Target, a bacterial type II toxin-antitoxin system RelE/ParE family toxin: MRRPTEWTNEFYLEDDGTSPVEEFLGSLDLKTRARFCWSMEQLRLRNVQAQEPLVRHLEGELWELREESRTNIYRIIYFFFTGRRIVFLHGFQKKPKRRRARSLKLPDDGI

Starting minibinder: SKLKEYLEDAFEADGISPREWAFKVLKALARQMAKFLEDYSREEPIERYESFTRRFFSNFIDDPEEVEEDVNELVKLFKKLIDS

Structure prediction before any mutation:
């Protein structure tokens, strides 16, 4: 069994036993999934001392784990729970924000 | 706020509104806290959950009456879970 001072990574489970984060990771290619596995292990080792750019604080015990590859940006929300538990709740791939090409400063009021 | 930014990005990606997302996350938190309550001191878990939930909704709901309605709903859920 793990020692009482060691932090653990846990996936939140729905009532049917499925995990939103586990399903999200399963939808990623193997390279990206491996990057997340590495990042989650770094988070476990650093725990509350983890800081940007690996993680970002959102509110209270709620945090964001950040992962990026070339054109893809990923986010996983997690929280620190008593008993040295890190519980991953939800993840998504952030859509790239695209500037409107050739639409800036259109004279719409000049109709 | 950073939580509001996260919720907006999640909405853009998944189409889940900030309020829907908040209920999903805060229900998950309630279940996790209730699941592990026996492993910890039982002091003030309801107050801690209520305070966090209020701060969560206040990040994107301006009307304090609307915040309290949502907070009360989730606190009732949490009390039910710890009593079961």
């Amino acid at each position: 069994m793990r020692r009482p001072t060691e932090w653990t990574n846990e996936f939140y489970l729905e009532d049917d036993g499925t995990s939103p984060v586990e399903e999200f990771l399963g939808s990623l290619d193997l390279k990206t999934r491996a990057r997340f596995c590495w990042s989650m292990e770094q988070l476990r080792l650093r725990n509350v001392q983890a800081q940007e750019p690996l993680v970002r604080h959102l509110e209270g015990e709620l945090w964001e784990l950040r992962e990026e590859s070339r054109t893809n940006i990923y986010r996983i929300i997690y929280f620190f729970f008593t008993g040295r538990r890190i519980v991953f709740l939800h993840g998504f791939q952030k859509k790239p924000k695209r500037r409107r090409a050739r639409s800036l400063k259109l004279p719409d009021d000049g109709i | 706020s950073k939580l509001k930014e996260y919720l907006e990005d999640a909405f853009e990606a998944d189409g889940i509104s900030p309020r829907e997302w908040a209920f999903k996350v805060l229900k998950a938190l309630a279940r996790q806290m209730a699941k592990f309550l026996e492993d910890y001191s039982r002091e003030e878990p309801i107050e801690r959950y209520e305070s966090f939930t209020r701060r969560f909704f206040s990040n994107f709901i301006d009307d304090p009456e609307e915040v309290e309605e949502d907070v009360n709903e989730l606190v009732k859920l949490f009390k039910k879970l710890i009593d079961s």

All structures and effects on binding described here are computed predictions, not experimental measurements.

## Design 1: E12M, F52A

The starting binder is the first template. Its E12, in helix 1, only grazes target K95 and K97, whereas F52, in helix 3, rests against target E59, G60 and L62. With E12M and F52A, the design is predicted to bind far worse and cannot be placed reliably on the target. Loss of the large aromatic ring is the likelier cause, although neither mutation is tested alone.

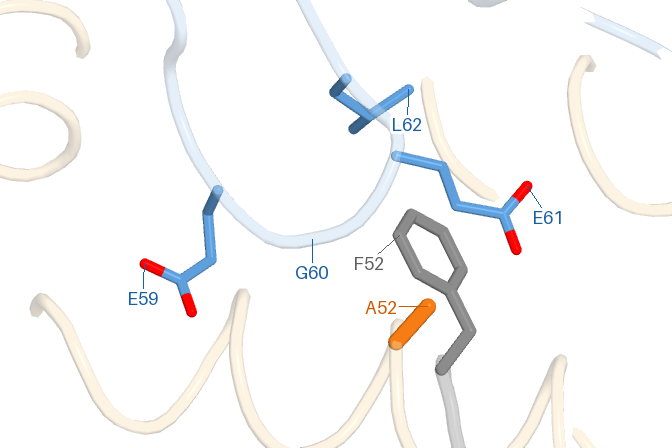
F52A near target E59, G60, E61 and L62, with the old side chain in gray, the new one in orange and target residues in blue. Throughout, dashed lines are the polar contacts of just the one model drawn; the discussion ignores those that don't recur across predictions.

## Design 2: L3Y, Y6M

L3Y and Y6M both alter helix 1. Binder L3 touches target L58 and E59, while Y6 lies against target L58, I77 and F92 and hydrogen-bonds to H90. Predicted binding is far worse, and no dependable model of the complex emerges. Tyrosine may be too bulky at position 3, or flexible methionine may cover the hydrophobic patch less well than a ring.

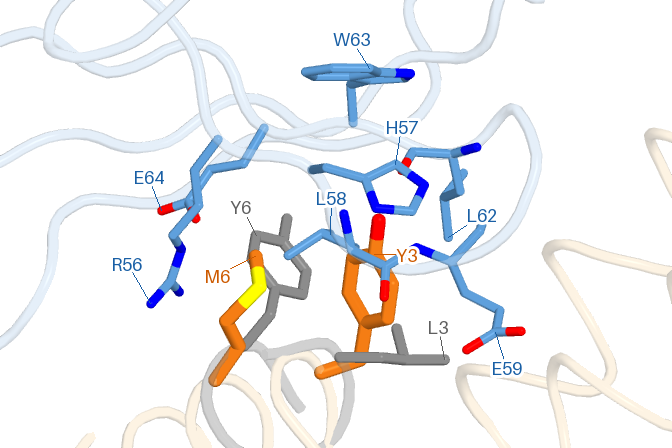
L3Y and Y6M near target R56, L58, E59, L62 and E64.

## Design 3: E5D, E12A, D14N

This design changes three acidic residues of helix 1. Binder E5 forms a salt bridge with target R56, E12 brushes target K95 and K97, and D14 hydrogen-bonds to target H90. The triple mutant is predicted to bind much worse. Its binding geometry is uncertain, but the shorter aspartate might not reach R56, and removing two negative charges could weaken attraction to the nearby target lysines.

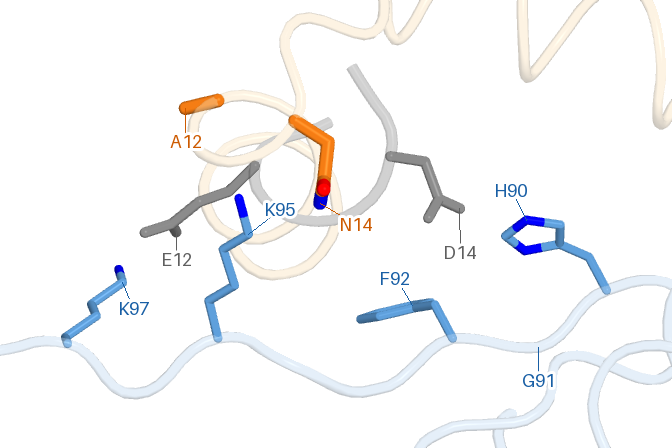
D14N and E12A with target H90, F92, K95 and K97.

## Design 4: W21S, R48K

In helix 2, binder W21 contacts target I77 and H90 and hydrogen-bonds to the latter. In helix 3, R48 pairs with target E61. Combining W21S and R48K makes predicted binding far worse and leaves the interface unresolved. Lysine keeps the positive charge, so the stronger suspect is serine, which removes most of a large hydrophobic side chain.

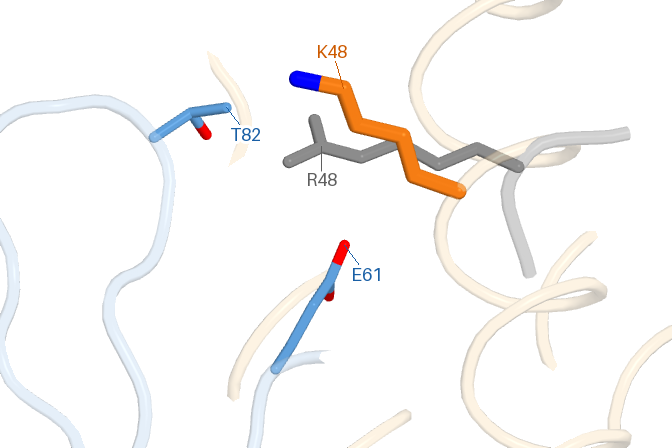
R48K beside target E61 and T82.

## Design 5: R19L

R19L replaces a helix 2 arginine that has no persistent contact with the target. The design is predicted to bind worse. Leucine makes no lasting contact either, but binder K2 leaves target R56, and the salt bridges from binder E5 to target R56 and from binder D39 to target R85 disappear. Local contacts do not explain the result, which may reflect a shift in how the helices sit.

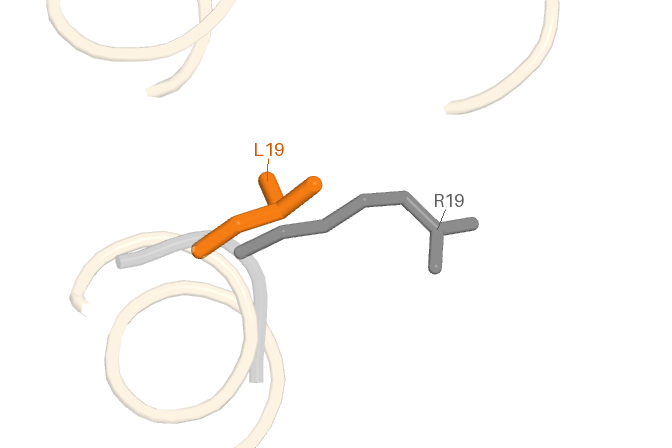
R19L, with no target residue close enough to be drawn.

## Design 6: K2R, W21F, Q32H

Binder K2 lies against target R56 and L58, W21 against target I77 and H90, and Q32, in helix 2, against target Y12, F79 and V87. With K2R, W21F and Q32H, the design is predicted to bind better and becomes the template.

R2 keeps both neighbors, despite placing its positive charge near target R56. F21 still touches I77 and H90 without the hydrogen bond, suggesting that a ring is sufficient here. H32 contacts target F79, F81 and V87, and binder Y6 gains a hydrogen bond to the backbone of target I77. Histidine may suit its aromatic surroundings, but no single mutation can be credited.

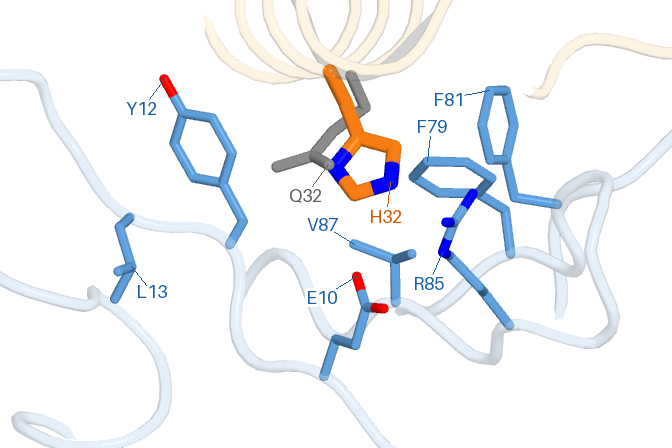
Q32H among target Y12, F79, F81 and V87.

## Design 7: E12D, Y40L, R55Y

In the new template, binder E12 touches target K95, the loop residue Y40 leans on target F81 and T82, and R55 of helix 3 forms a salt bridge with target E59. The three substitutions give far worse predicted binding and no trustworthy placement. Tyrosine cannot replace the charge pair with E59, and the smaller residues at positions 12 and 40 may also lose contact.

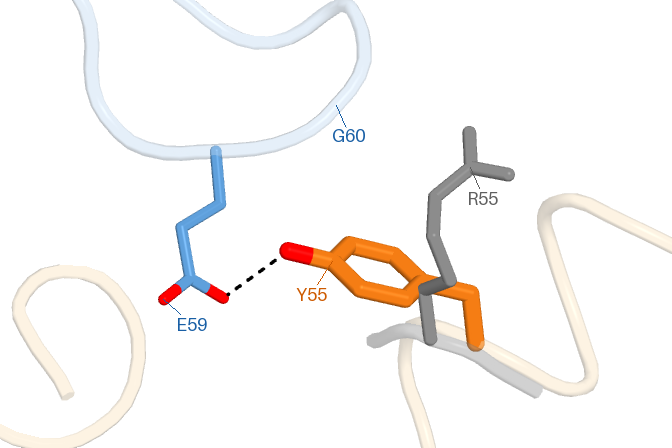
R55Y beside target E59 and G60.

## Design 8: A13V

A13V enlarges a helix 1 alanine that sits against target F92. This single mutant is predicted to bind worse. V13 holds no stable contact, binder R2 separates from target R56 and L58, and binder E5 loses its salt bridge. A new hydrogen bond from binder Y6 to target E64 and a contact from binder F11 to target H90 apparently do not compensate. The branched side chain probably fits poorly and displaces helix 1.

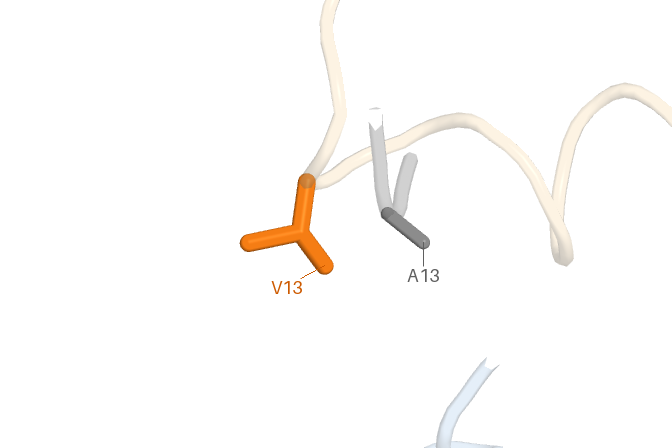
A13V, with no target residue near enough to appear.

## Design 9: A10M, D39F

Binder A10, in helix 1, also touches target F92, and D39, in helix 2, pairs with target R85. After A10M and D39F, the design is predicted to bind about as well as the template, which is retained. M10 reaches target H90 as well as F92, while F39 trades the salt bridge for contact with target T82 and G83. Added packing may offset the lost charge pair.

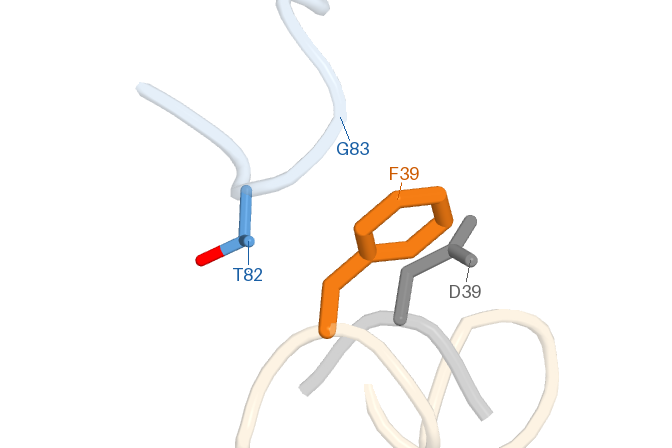
D39F next to target T82 and G83.

## Design 10: L3M, F36Y

L3M changes the binder leucine beside target L58 and E59, and F36Y adds a hydroxyl to a helix 2 ring resting on target F81 and R85. Predicted binding is worse. Both new residues keep those partners, and M3 also reaches target L62, so the contacts offer no clear explanation.

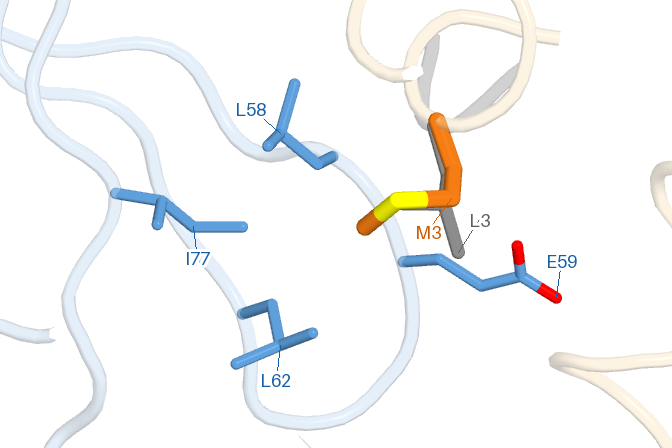
L3M with target L58, E59, L62 and I77.

## Design 11: L3M

Here L3M is made alone, again replacing the leucine that meets target L58 and E59. The design is predicted to bind far worse, and its position on the target is uncertain. Compact, branched leucine seems to fit this site better than flexible methionine. The milder loss in design 10 suggests that F36Y was not the main liability there.

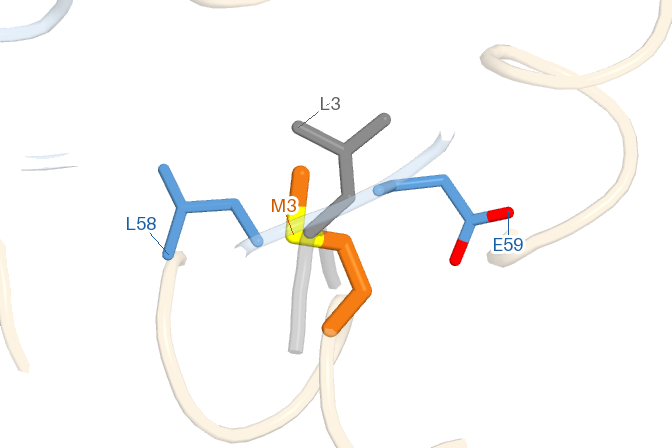
L3M beside target L58 and E59.

## Design 12: Y6L, D9S

The template's Y6 contacts target L58, E64, I77 and F92 and hydrogen-bonds to the I77 backbone. One turn along helix 1, D9 touches target F92 and pairs with K94. Together, Y6L and D9S make predicted binding much worse, with no reliable complex to inspect. As in design 2, the ring at position 6 is gone, though losing the salt bridge could matter as much.

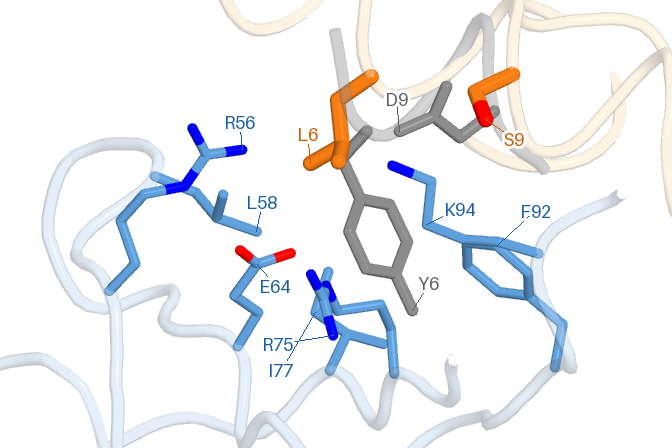
Y6L and D9S near target L58, E64, I77, F92 and K94.

## Design 13: E5L, D14R

E5L removes the binder glutamate paired with target R56. D14R reverses the charge of a residue that now only skims target H90, G91 and F92. This design is predicted to bind far worse and has no well-defined orientation. A less acidic helix 1 plausibly makes a poorer partner for a target surface bearing R56, K94 and K95.

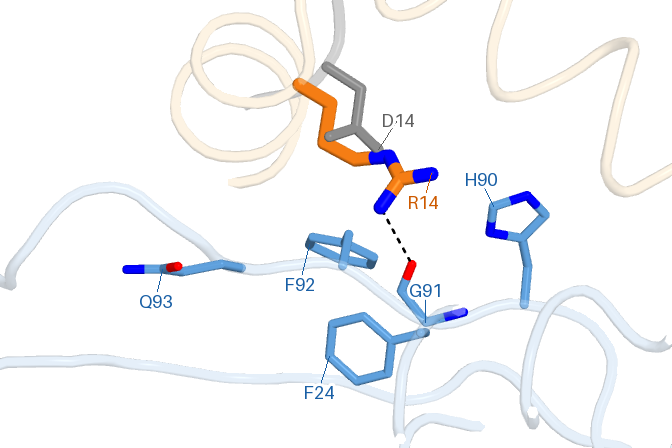
D14R near target H90, G91, F92 and Q93.

## Design 14: A10R, L29E, F36V

Binder A10 contacts target F92, while in helix 2, L29 meets target F79 and F36 meets target F81 and R85. Predicted binding is far worse with A10R, L29E and F36V, and the new contacts cannot be assigned. Burying charges against aromatic rings is probably costly. The effect of the smaller valine cannot be separated from the other two mutations.

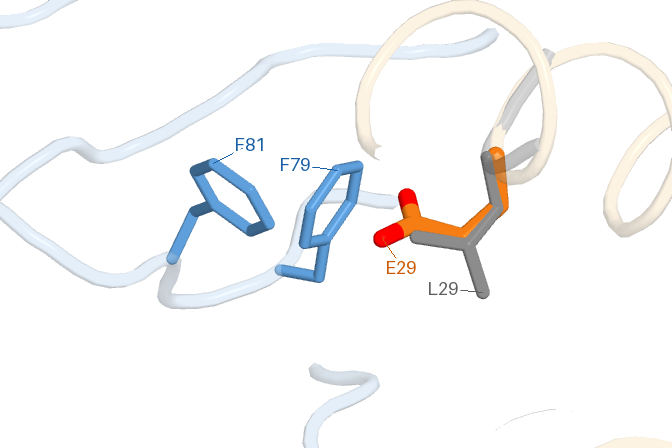
L29E beside target F79 and F81.

## Design 15: R2V, D9K

R2V replaces the binder arginine alongside target R56 and L58, and D9K replaces the aspartate that touches target F92 and pairs with K94. The result is predicted to bind far worse, without a credible bound structure. Any relief of repulsion near R56 is probably outweighed by setting a lysine opposite K94, although valine may also pack poorly.

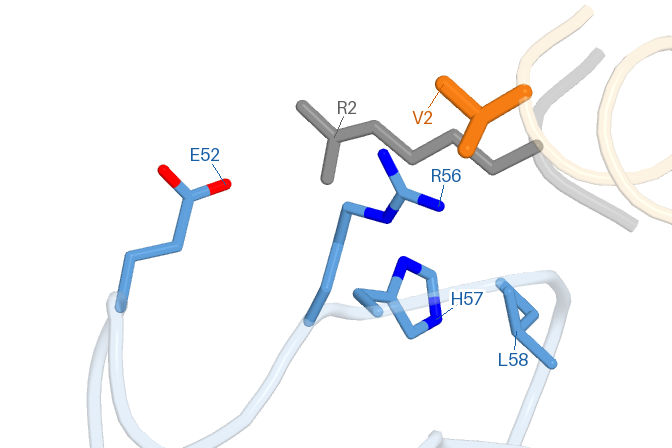
R2V near target E52, R56, H57 and L58.

## Design 16: A28M, L29I

These mutations affect adjacent residues of helix 2, where binder A28 touches target Y12 and L29 touches target F79. The design is predicted to bind better, and both mutations pass into the template.

M28 and I29 keep those partners, and each also reaches target L89. Elsewhere, binder R2 gains a salt bridge with target E52 and V25 meets target I77, while binder Y6 loses its backbone hydrogen bond and F56 leaves target L62. Fuller coverage of the target's hydrophobic strands is a likely reason for the gain, which belongs to the two mutations jointly.

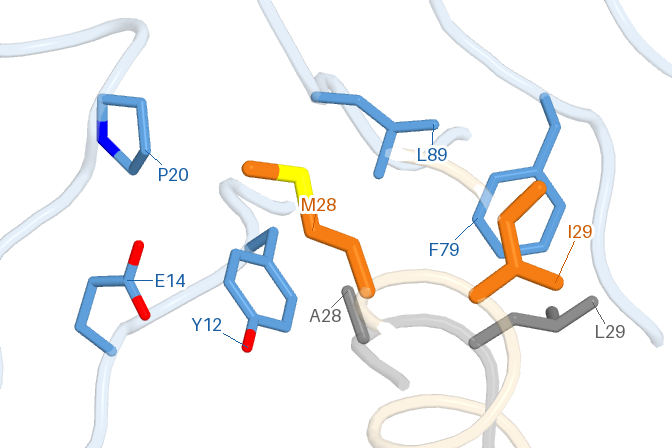
A28M and L29I with target Y12, F79 and L89.

## Design 17: R2K, Y6F

R2K restores the original lysine where the binder arginine pairs with target E52 and lies against R56 and L58. Y6F removes the hydroxyl from the ring contacting target L58, E64, I77 and F92. Predicted binding is better, making this the next template.

F6 preserves the ring's contacts. K2 stays against R56 and L58, with neither the salt bridge nor the close approach of like charges. Binder K24 gains a hydrogen bond to target H90, F56 returns to target L62, and V25 leaves target I77. Reduced repulsion or removal of a hydroxyl that no longer bonds to the target could explain the improvement.

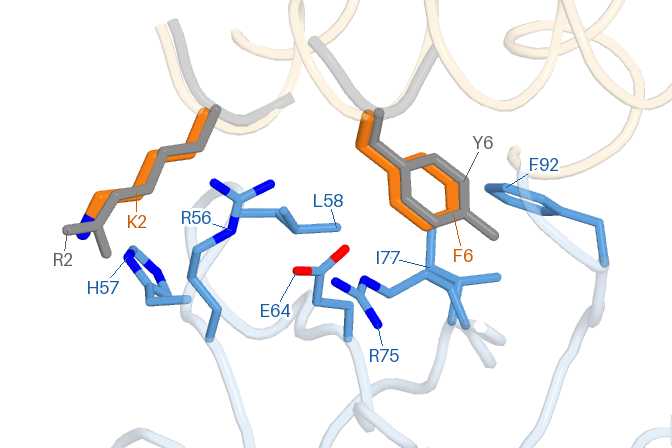
Y6F and R2K near target R56, L58, E64, I77 and F92.

## Design 18: F36L

F36L places a smaller, aliphatic side chain where the helix 2 phenylalanine meets target F81 and R85. The design is predicted to bind better, and the mutation is kept. L36 retains both neighbors. Binder F21 and V25 pick up contact with target I77, and I29 with target F81, while binder F6 leaves target E64 and H32 leaves target F79. Leucine may let helix 2 settle more snugly than either phenylalanine or tyrosine allows.

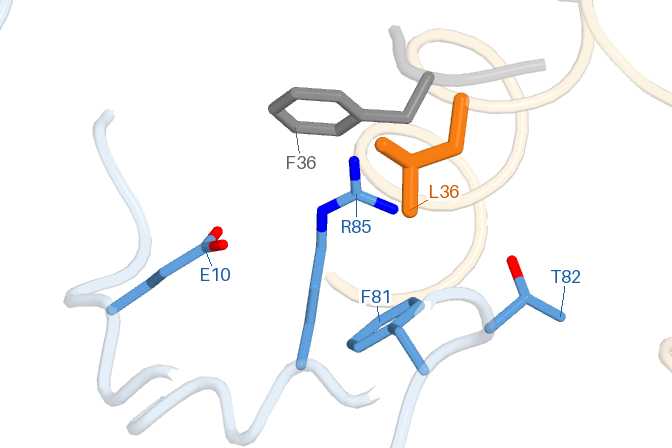
F36L beside target E10, F81, T82 and R85.

## Final design and target preferences

Design 18 is the best overall and is predicted to bind far better than the starting binder, with a confidently modelled interface. It carries Y6F, W21F, A28M, L29I, Q32H and F36L, of which only F36L is tested alone.

Final sequence: SKLKEFLEDAFEADGISPREFAFKVLKMIARHMAKLLEDYSREEPIERYESFTRRFFSNFIDDPEEVEEDVNELVKLFKKLIDS

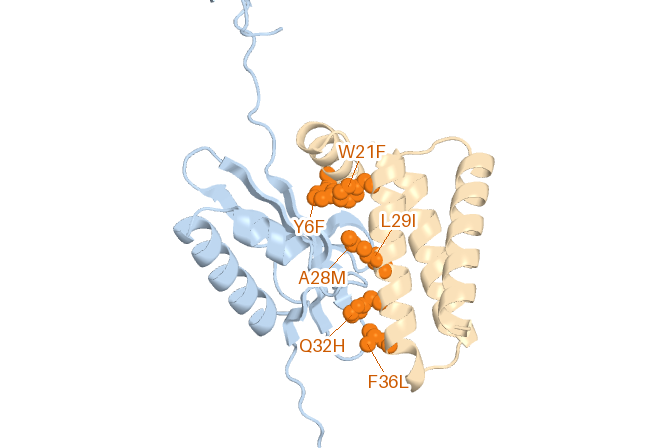
The final complex, with the target in pale blue, the binder in pale orange and side chains that differ from the start as orange spheres.

The predictions favor a binder that covers the hydrophobic face of the target's strands. On helix 1, this means leucine at position 3 against target L58, an aromatic ring at position 6 among target L58, I77 and F92, and a small residue at position 13 beside F92. Position 10 appears to accept alanine or methionine.

On helix 2, the favored set is F21 and V25 over target I77, M28 and I29 around target L89, and H32, M33 and L36 around target F81. Fit seems to count for more than size, since leucine outperforms phenylalanine at position 36. Helix 3 adds F52 and F56 against target L62.

Complementary charges border this core. Binder E5 and D9 pair with target R56 and K94, while binder K2, R48 and R55 pair with target E52, E61 and E59, respectively.

Single mutations argue against methionine at position 3, valine at 13 and leucine at 19, even though the last makes no lasting target contact. With less certainty, because the mutations come in groups, the predictions also disfavor removing the rings at positions 6, 21 and 52, placing charges at 10 or 29, and stripping or reversing the acidic charges of helix 1.